# Reading an antibody interface, substitution by substitution

Our starting design was an antibody Fv, with heavy (HC) and light (LC) chains, set against the nickel-dependent hydrogenase large subunit of Bacillus velezensis, possibly a single domain of it. All structures here were modeled, and every binding effect is a prediction, not a measurement.

The target: MKHYEVTRHAVDRAVERLGISRPQAAGHIRNLMQTAFYVGDLSNEHGHRTKAFDHIKSRTRLIVDGIRVVTVYKMGSFGASRR

The starting design: VH: QVQLQQSGAELVKPGASVKLSCKASGYTINIDFSYWVKQRPGQGLEWIGEIYTHNGKTNFNEKFKSKATLTVDKSSSTAYMQLSSLTSEDSAVYYCTRYFFLAYWGQGTLVTVSA VL: DIQMTQSPASLSVSVGETVTITCRASENINNQLAWYQQKQGKSPQLLVYAAKDLADGVPSRFSGSGSGTQYSLKINSLQSEDFGSYYCQHNKNAPRTFGGGTKLEIK

Predicted starting complex, target first:
């Protein structure tokens, strides 16, 4: 079972975007990562790379830098958007 | 409804190049990515490569790195794959895909390389 | 690159039988595995993602299992519409390679 660290920013985004209580947010994010689907690498033109993972059932995208989840997005049911 | 519409069948001569297109509708191309799959007649699926839509970065299966070139046009929501120096081994159906929480597949484009 | 070894390459079975198809990855893929069904003349369609989660609308007679390097797709009580080809695909990293496929034919 892979261990992920969860940043304060990711906790803040989980509270805002996923509606999860702050005490539960880090544990919830770690649980999502256990079954999240690798989408691909995200990078800027200078080569800094993060990885995107999708938890399909909850429509949650998680952005990961190494072992650290740095932010999360809740995606809409239709159309690609960031929230 | 997400739909991927691929360009029509191609009949081409050895040594030529062909550029296949894959137009997405039902959502706006942005931070997702597109990848392409080859399937020769009666054979399995081969992953060719992927392109990230926001910055154009690519990853390839080494087998296809000198064969395929991937591009994307954000304004038309269209991904492209160019195949160069065609041989009979390149005769196949080529599928495009887009990830939006699940892989969506185009209908496939048949490329036939014939003297 | 991660190689996916899929077996068997083909099966000849009757409606109502139970079928198991396997995939072995050359390294741990942490359940980053999908199963696809391809009916003749059609694009592949997702059956299972994350090793064991069914895609929407997929009948419960399909199930995925496994972990680490060993994964299976099981079809209970085969229906006539289940004949076709099946592929696993890892999604741990690029290249996202496919298994060699399993052709499921009517006996």
């Amino acid at each position: 079972m892979k261990h992920y660290e969860v940043t304060r920013h990711a906790v803040d985004r989980a509270v805002e975007r996923l509606g999860i209580s702050r005490p539960q947010a880090a544990g919830h994010i770690r649980n999502l990562m256990q079954t999240a689907f690798y989408v691909g690498d995200l990078s800027n033109e200078h080569g800094h790379r993060t990885k995107a993972f999708d938890h399909i059932k909850s429509r949650t995208r998680l952005i990961v830098d190494g072992i650290r989840v740095v932010t999360v997005y809740k995606m809409g049911s239709f159309g690609a958007s960031r929230r | 409804q997400v739909q991927l519409q691929q360009s029509g069948a191609e009949l081409v001569k050895p040594g030529a190049s062909v550029k296949l297109s894959c137009k997405a509708s039902g959502y706006t191309i942005n931070i997702d990515f597109s990848y392409w799959v080859k399937q020769r007649p009666g054979q399995g699926l081969e992953w060719i490569g992927e392109i990230y839509t926001h910055n154009g970065k690519t990853n390839f299966n080494e087998k296809f790195k000198s064969k395929a070139t991937l591009t994307v046009d954000k304004s038309s929501s269209t991904a492209y794959m160019q195949l160069s120096s065609l041989t009979s081994e390149d005769s196949a159906v080529y599928y495009c895909t887009r990830y939006f929480f699940l892989a969506y597949w185009g209908q496939g484009t048949l490329v036939t390389v014939s003297a | 690159d991660i190689q996916m070894t899929q077996s068997p390459a083909s099966l000849s079975v009757s409606v109502g039988e139970t079928v198991t198809i396997t995939c072995r990855a050359s390294e741990n893929i942490n359940n980053q595995l999908a199963w696809y069904q391809q009916k003749q003349g059609k694009s592949p369609q997702l059956l299972v993602y994350a090793a064991k989660d069914l895609a929407d609308g997929v009948p419960s007679r399909f199930s995925g299992s496994g972990s680490g390097t060993q994964y299976s797709l099981k079809i209970n009580s085969l229906q006539s519409e289940d004949f076709g080809s099946y592929y696993c695909q890892h999604n741990k990293n690029a290249p996202r390679t496919f298994g060699g496929g399993t052709k499921l034919e009517i006996k």

Numbering runs sequentially along each chain, not by an antibody scheme.

The Fv sat across the target's strands. HC F33 and Y99 rested on target V39, while LC Q32, N91 and R96 hydrogen-bonded to the backbone around it. HC F101 lay against target D54, R59, T60 and M75, and LC Y49 and D53 met a target helix at I56 and K57.

## 1. HC G26D/N55Q

As far as binding the target goes, HC G26D/N55Q was predicted to be beneficial. In CDR-H2, the longer Q55 kept asparagine's hydrogen bond to the target S43 backbone and added packing against L42 and S43. Position 26 made no lasting contact either way, so glutamine seemed the likelier contributor. This mutant became the parent sequence.

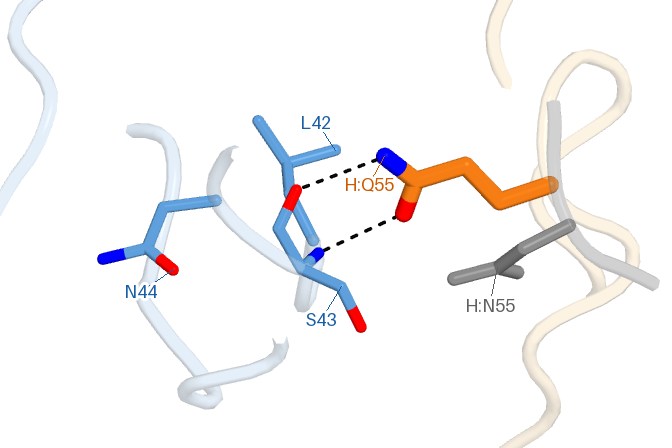
HC N55Q beside target L42, S43 and N44, with the old side chain gray, the new one orange and target residues blue. Here and below, any dashes link polar atoms that lie close in one sampled model; only those that persist from model to model count as bonds in the text.

## 2. HC I29L/N30D and LC N91E

Given HC I29L/N30D and LC N91E, the model expected greatly diminished binding. It found no reliable pose. HC I29 had touched target F78, and LC N91 target F37. A carboxylate beside that aromatic ring may have been costly, but the substitutions could not be separated, and all were dropped.

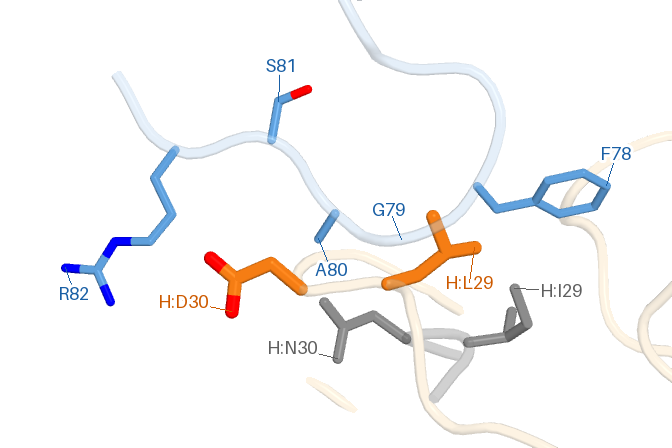
HC I29L/N30D overlaid on the parent's pose, near target F78, G79 and A80.

## 3. HC F100H/F101Y

Our model suggested that HC F100H/F101Y hindered recognition of the target. In CDR-H3, H100 kept target F78 but lost G79. Y101 kept target R59 and reached F78, but gave up D54, I56 and M75. The more polar rings perhaps suited this partly hydrophobic surface less well, and both phenylalanines stayed.

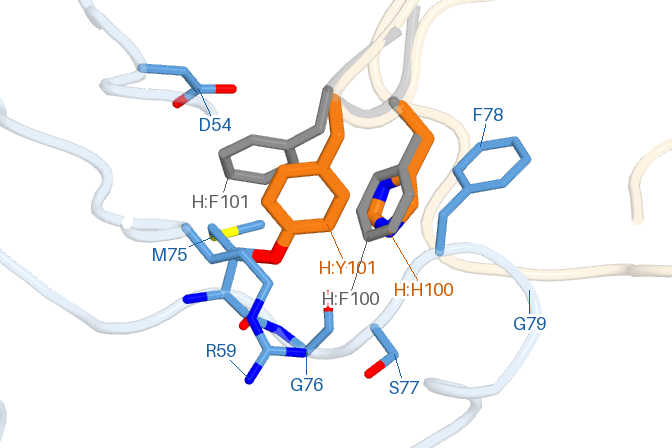
HC F100H/F101Y among target D54, R59, M75, F78 and G79.

## 4. HC Y52R/K57R and LC Y49F

For binding, HC Y52R/K57R with LC Y49F was predicted to be highly detrimental. The Fv could not be placed with confidence. HC Y52 had packed against target L42, LC Y49 against target I56, and HC K57 already lay near target R49. Additional positive charge there was a plausible, unproven culprit. The parent sequence stood.

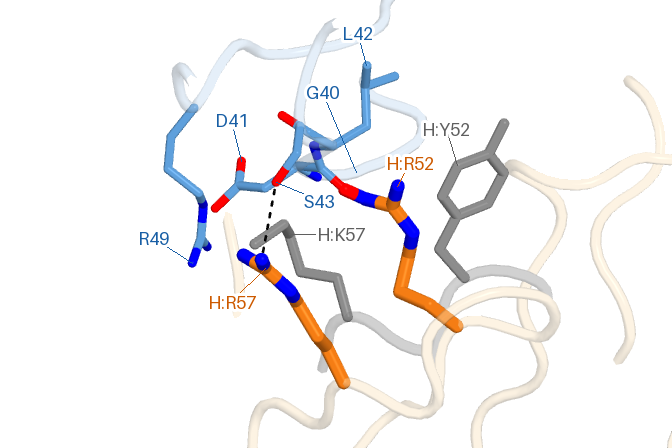
HC Y52R/K57R near target D41, L42, S43 and R49.

## 5. HC K57V

Given HC K57V, the model expected greatly improved binding. Lysine had hydrogen-bonded to target S43, but had also held a positive charge near R49. Valine gave up that bond and kept the packing on D41 and L42, while the HC T58 backbone gained a hydrogen bond to target R49. Relieving repulsion probably outweighed the loss, and this became the parent sequence.

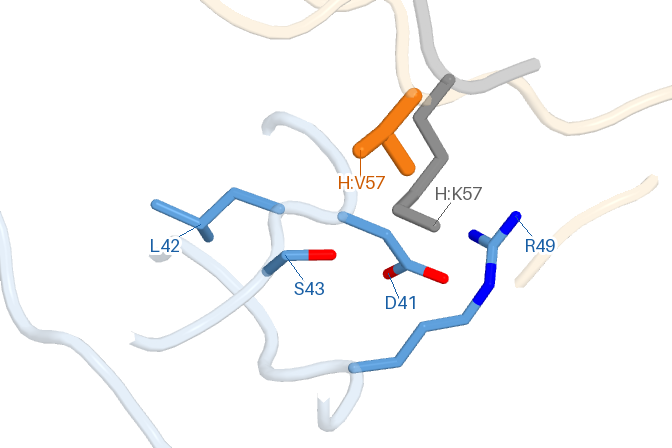
HC K57V beside target D41, L42, S43 and R49.

## 6. HC Y99S

Our model suggested that HC Y99S severely hindered recognition. In the parent sequence, this CDR-H3 tyrosine packed against target D54 and hydrogen-bonded to it. Serine touched only V39, apparently too short to do the same job. New contacts elsewhere did not compensate, so tyrosine stayed.

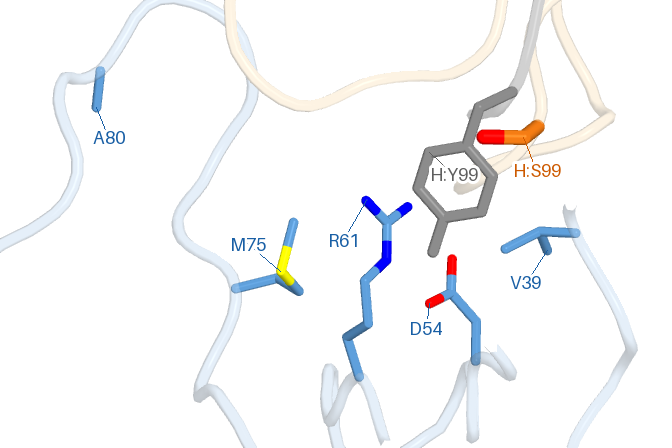
HC Y99S with target V39, D54 and R61.

## 7. HC F33L/E50R/Y99R

Where binding was concerned, HC F33L/E50R/Y99R was predicted to be strongly detrimental. No convincing complex emerged. The mutant removed both the ring at 99 and HC F33, which had covered target V39, G40, D41, A52 and R61. It also reversed a charge at the margin of the interface. Any of these could have mattered, and none was kept.

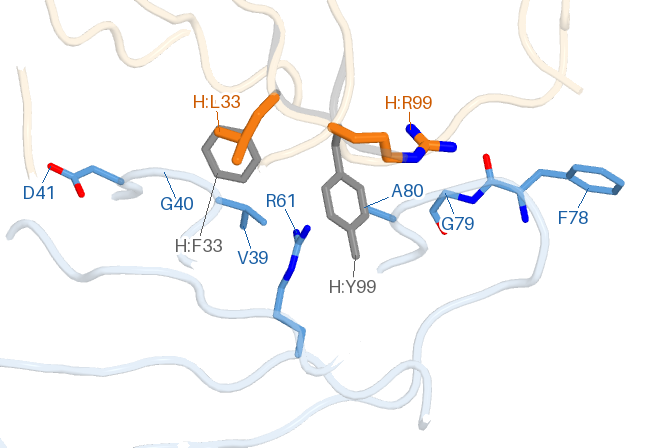
HC F33L/Y99R overlaid on the parent's pose, near target V39, G40, D41 and R61.

## 8. HC F33Y/V57K

With HC F33Y/V57K, the model expected much weaker binding. Y33 hydrogen-bonded to the target V39 backbone but covered less surface. The pose shifted, and HC Y35 and Q55 lost their bonds to the target backbone. Lysine again sat near target R49, so tyrosine could not be blamed alone. Both substitutions were discarded.

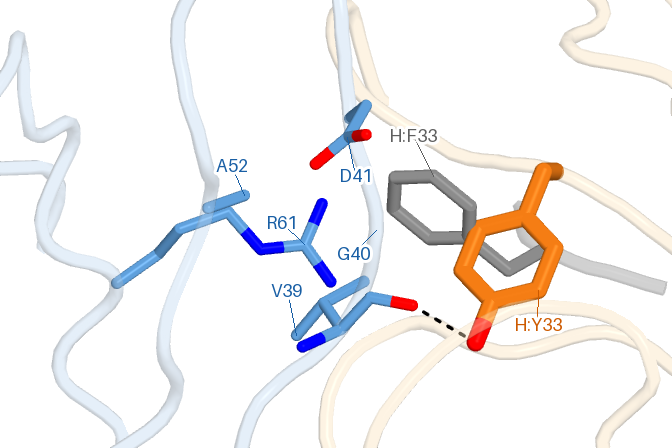
HC F33Y against target V39, G40, D41, A52 and R61.

## 9. HC F101W

Our model suggested that HC F101W greatly hindered recognition. F101 had no persistent contact in this parent sequence, whereas tryptophan reached target F37, V39, D54 and I56. However, HC F100 lost target G79, and LC D53 lost its salt bridge to target K57. The bulkier ring may have unsettled its neighbors, and phenylalanine stayed.

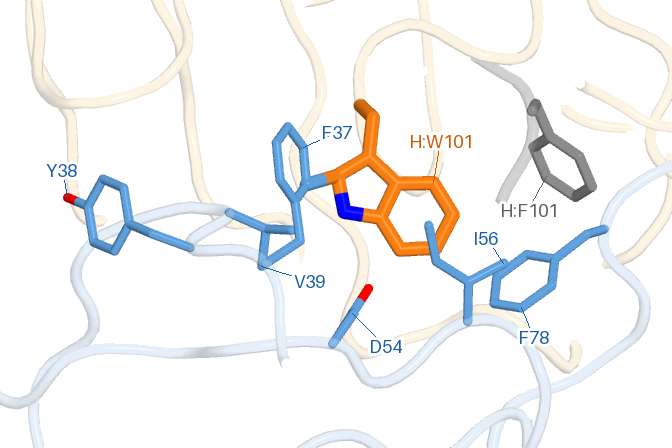
HC F101W near target F37, V39, D54 and I56, with the old binder overlaid on the new pose.

## 10. HC D32Y and LC R96L

As far as binding goes, HC D32Y with LC R96L was predicted to be roughly neutral. HC D32's salt bridge to target R61 disappeared, as did LC R96's hydrogen bonds to the target Y38 and V39 backbone. Leucine still packed against Y38, and new hydrogen bonds, from HC I31 to target R61 and HC E50 to target Y38, perhaps compensated. We kept the parent sequence.

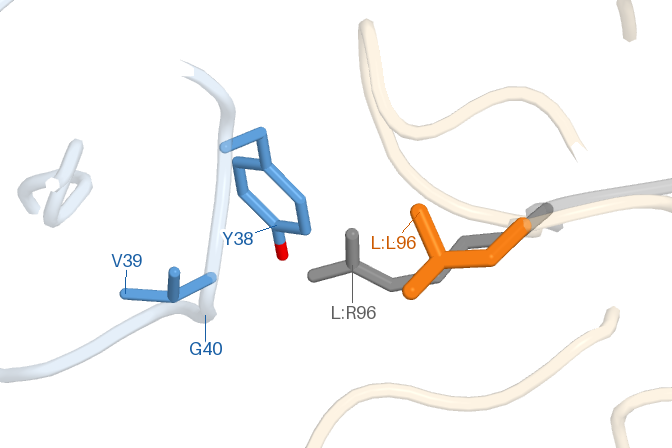
LC R96L beside target Y38, V39 and G40.

## 11. HC N30T/D32M/Q55W

Given HC N30T/D32M/Q55W, the model expected sharply diminished binding. It settled on no dependable pose. N30 had only grazed the target, and D32's salt bridge had just appeared expendable. Suspicion therefore fell on bulky tryptophan replacing glutamine against target L42 and S43, though this was not isolated. The mutant was dropped.

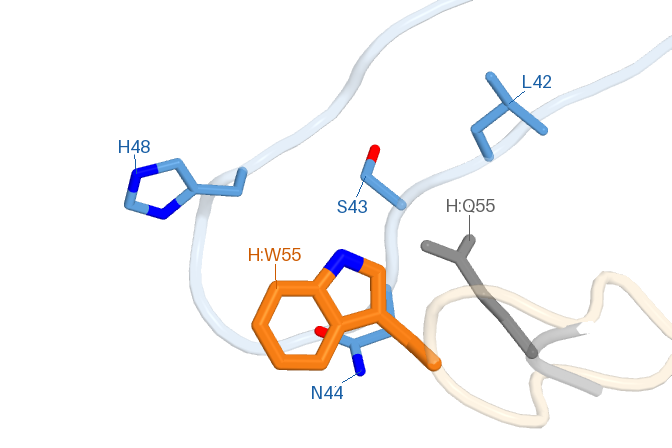
HC Q55W near target L42, S43, N44 and H48.

## 12. HC N30K/D32G/L102F

Our model suggested that HC N30K/D32G/L102F badly hindered recognition. Again the pose was uncertain. Lysine near target R83 could have been repelled, glycine could have loosened CDR-H1, and phenylalanine could have crowded target F37, where leucine had packed. We could not tell which, and the parent sequence remained.

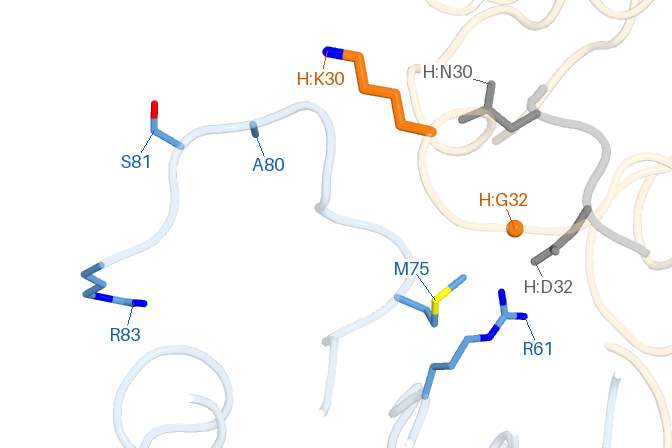
HC N30K/D32G near target R61, S81 and R83.

## 13. HC V57I/F100I and LC N93D

For binding, HC V57I/F100I with LC N93D was predicted to be about neutral. HC I57 extended valine's packing to target S43, and LC D93 formed a salt bridge with target K51. HC I100, however, lost the ring's contacts with target F78 and G79. Gains and losses may have canceled, and nothing was carried forward.

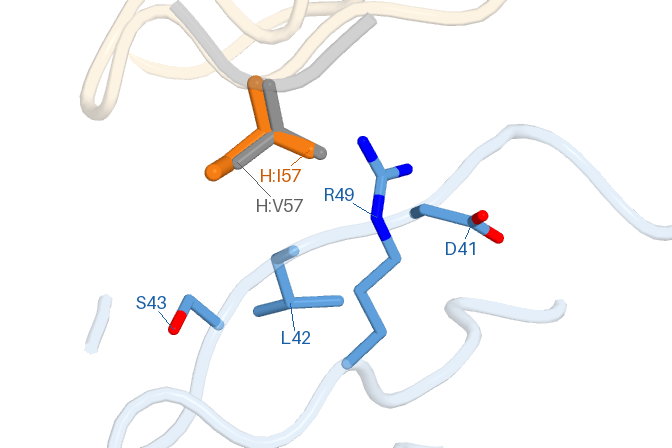
HC V57I beside target D41, L42, S43 and R49.

## 14. HC N30T/I31L/Y99W

Given HC N30T/I31L/Y99W, the model expected improved binding. W99 preserved the hydrogen bond to target D54 while spreading over hydrophobic F37, V39 and I56. In CDR-H1, position 31, previously out of contact, now packed on target M75 and bonded through its backbone to R61; T30 made no lasting contact. The added packing plausibly outweighed HC D32's lost salt bridge, though no substitution could take sole credit. This became the parent sequence.

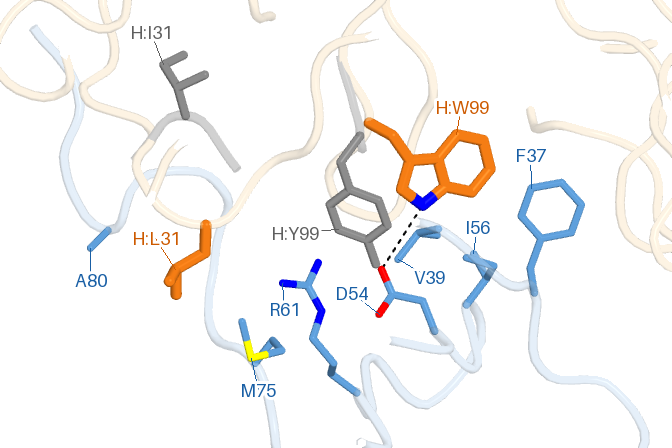
HC I31L/Y99W among target F37, V39, D54, I56, R61 and M75.

## 15. HC Q55N

Our model suggested that HC Q55N hindered recognition. Asparagine still hydrogen-bonded to target S43, but the packing on L42 and S43 vanished. This single reversal supported the idea that glutamine's extra length was useful, and Q55 stayed.

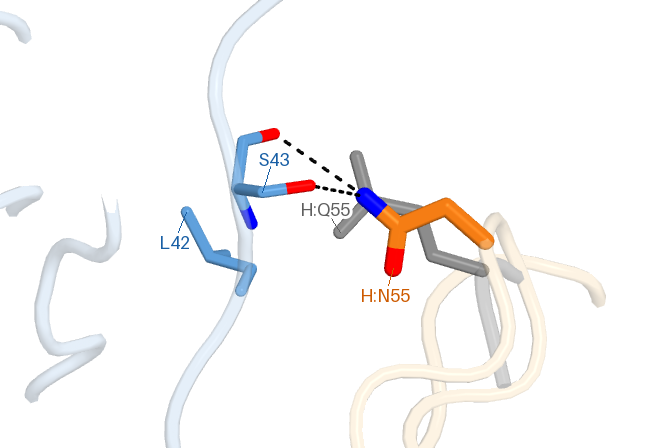
HC Q55N beside target L42 and S43.

## What this target wants

The best design was mutant 14, carrying HC G26D/N30T/I31L/N55Q/K57V/Y99W and the original LC. It had a confidently modeled interface and was predicted to bind far better than the start.

Its sequence: VH: QVQLQQSGAELVKPGASVKLSCKASDYTITLDFSYWVKQRPGQGLEWIGEIYTHQGVTNFNEKFKSKATLTVDKSSSTAYMQLSSLTSEDSAVYYCTRWFFLAYWGQGTLVTVSA VL: DIQMTQSPASLSVSVGETVTITCRASENINNQLAWYQQKQGKSPQLLVYAAKDLADGVPSRFSGSGSGTQYSLKINSLQSEDFGSYYCQHNKNAPRTFGGGTKLEIK

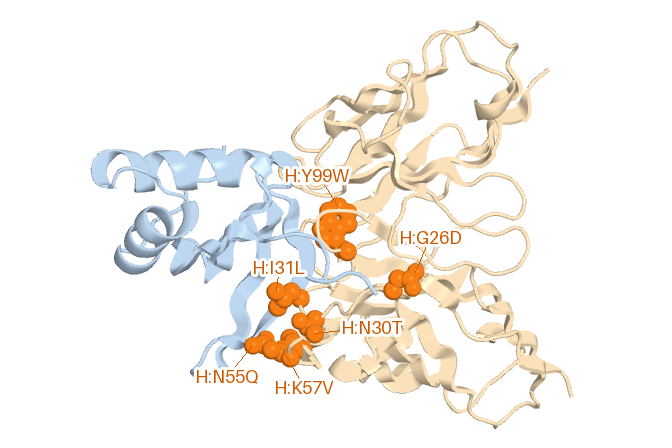
The whole final complex, with the target pale blue, the binder pale orange and side chains that differ from the start as orange spheres.

The predictions favored covering target F37, V39 and I56 with a large aromatic at HC 99 that could also hydrogen-bond to D54. Phenylalanine remained the choice at HC 33, over target V39 and G40, and at HC 100 and 101, around target M75, where HC L31 also packed. Along target D41 to S43, they favored glutamine at HC 55 and an uncharged, branched side chain at HC 57. HC Y35 and LC Q32, N91 and R96 supplied hydrogen bonds to the target backbone, though R96 appeared replaceable in one combination.

The predictions argued against positive charge near target R49, a small residue at HC 99, and tryptophan at HC 101, where more contact did not mean better predicted binding.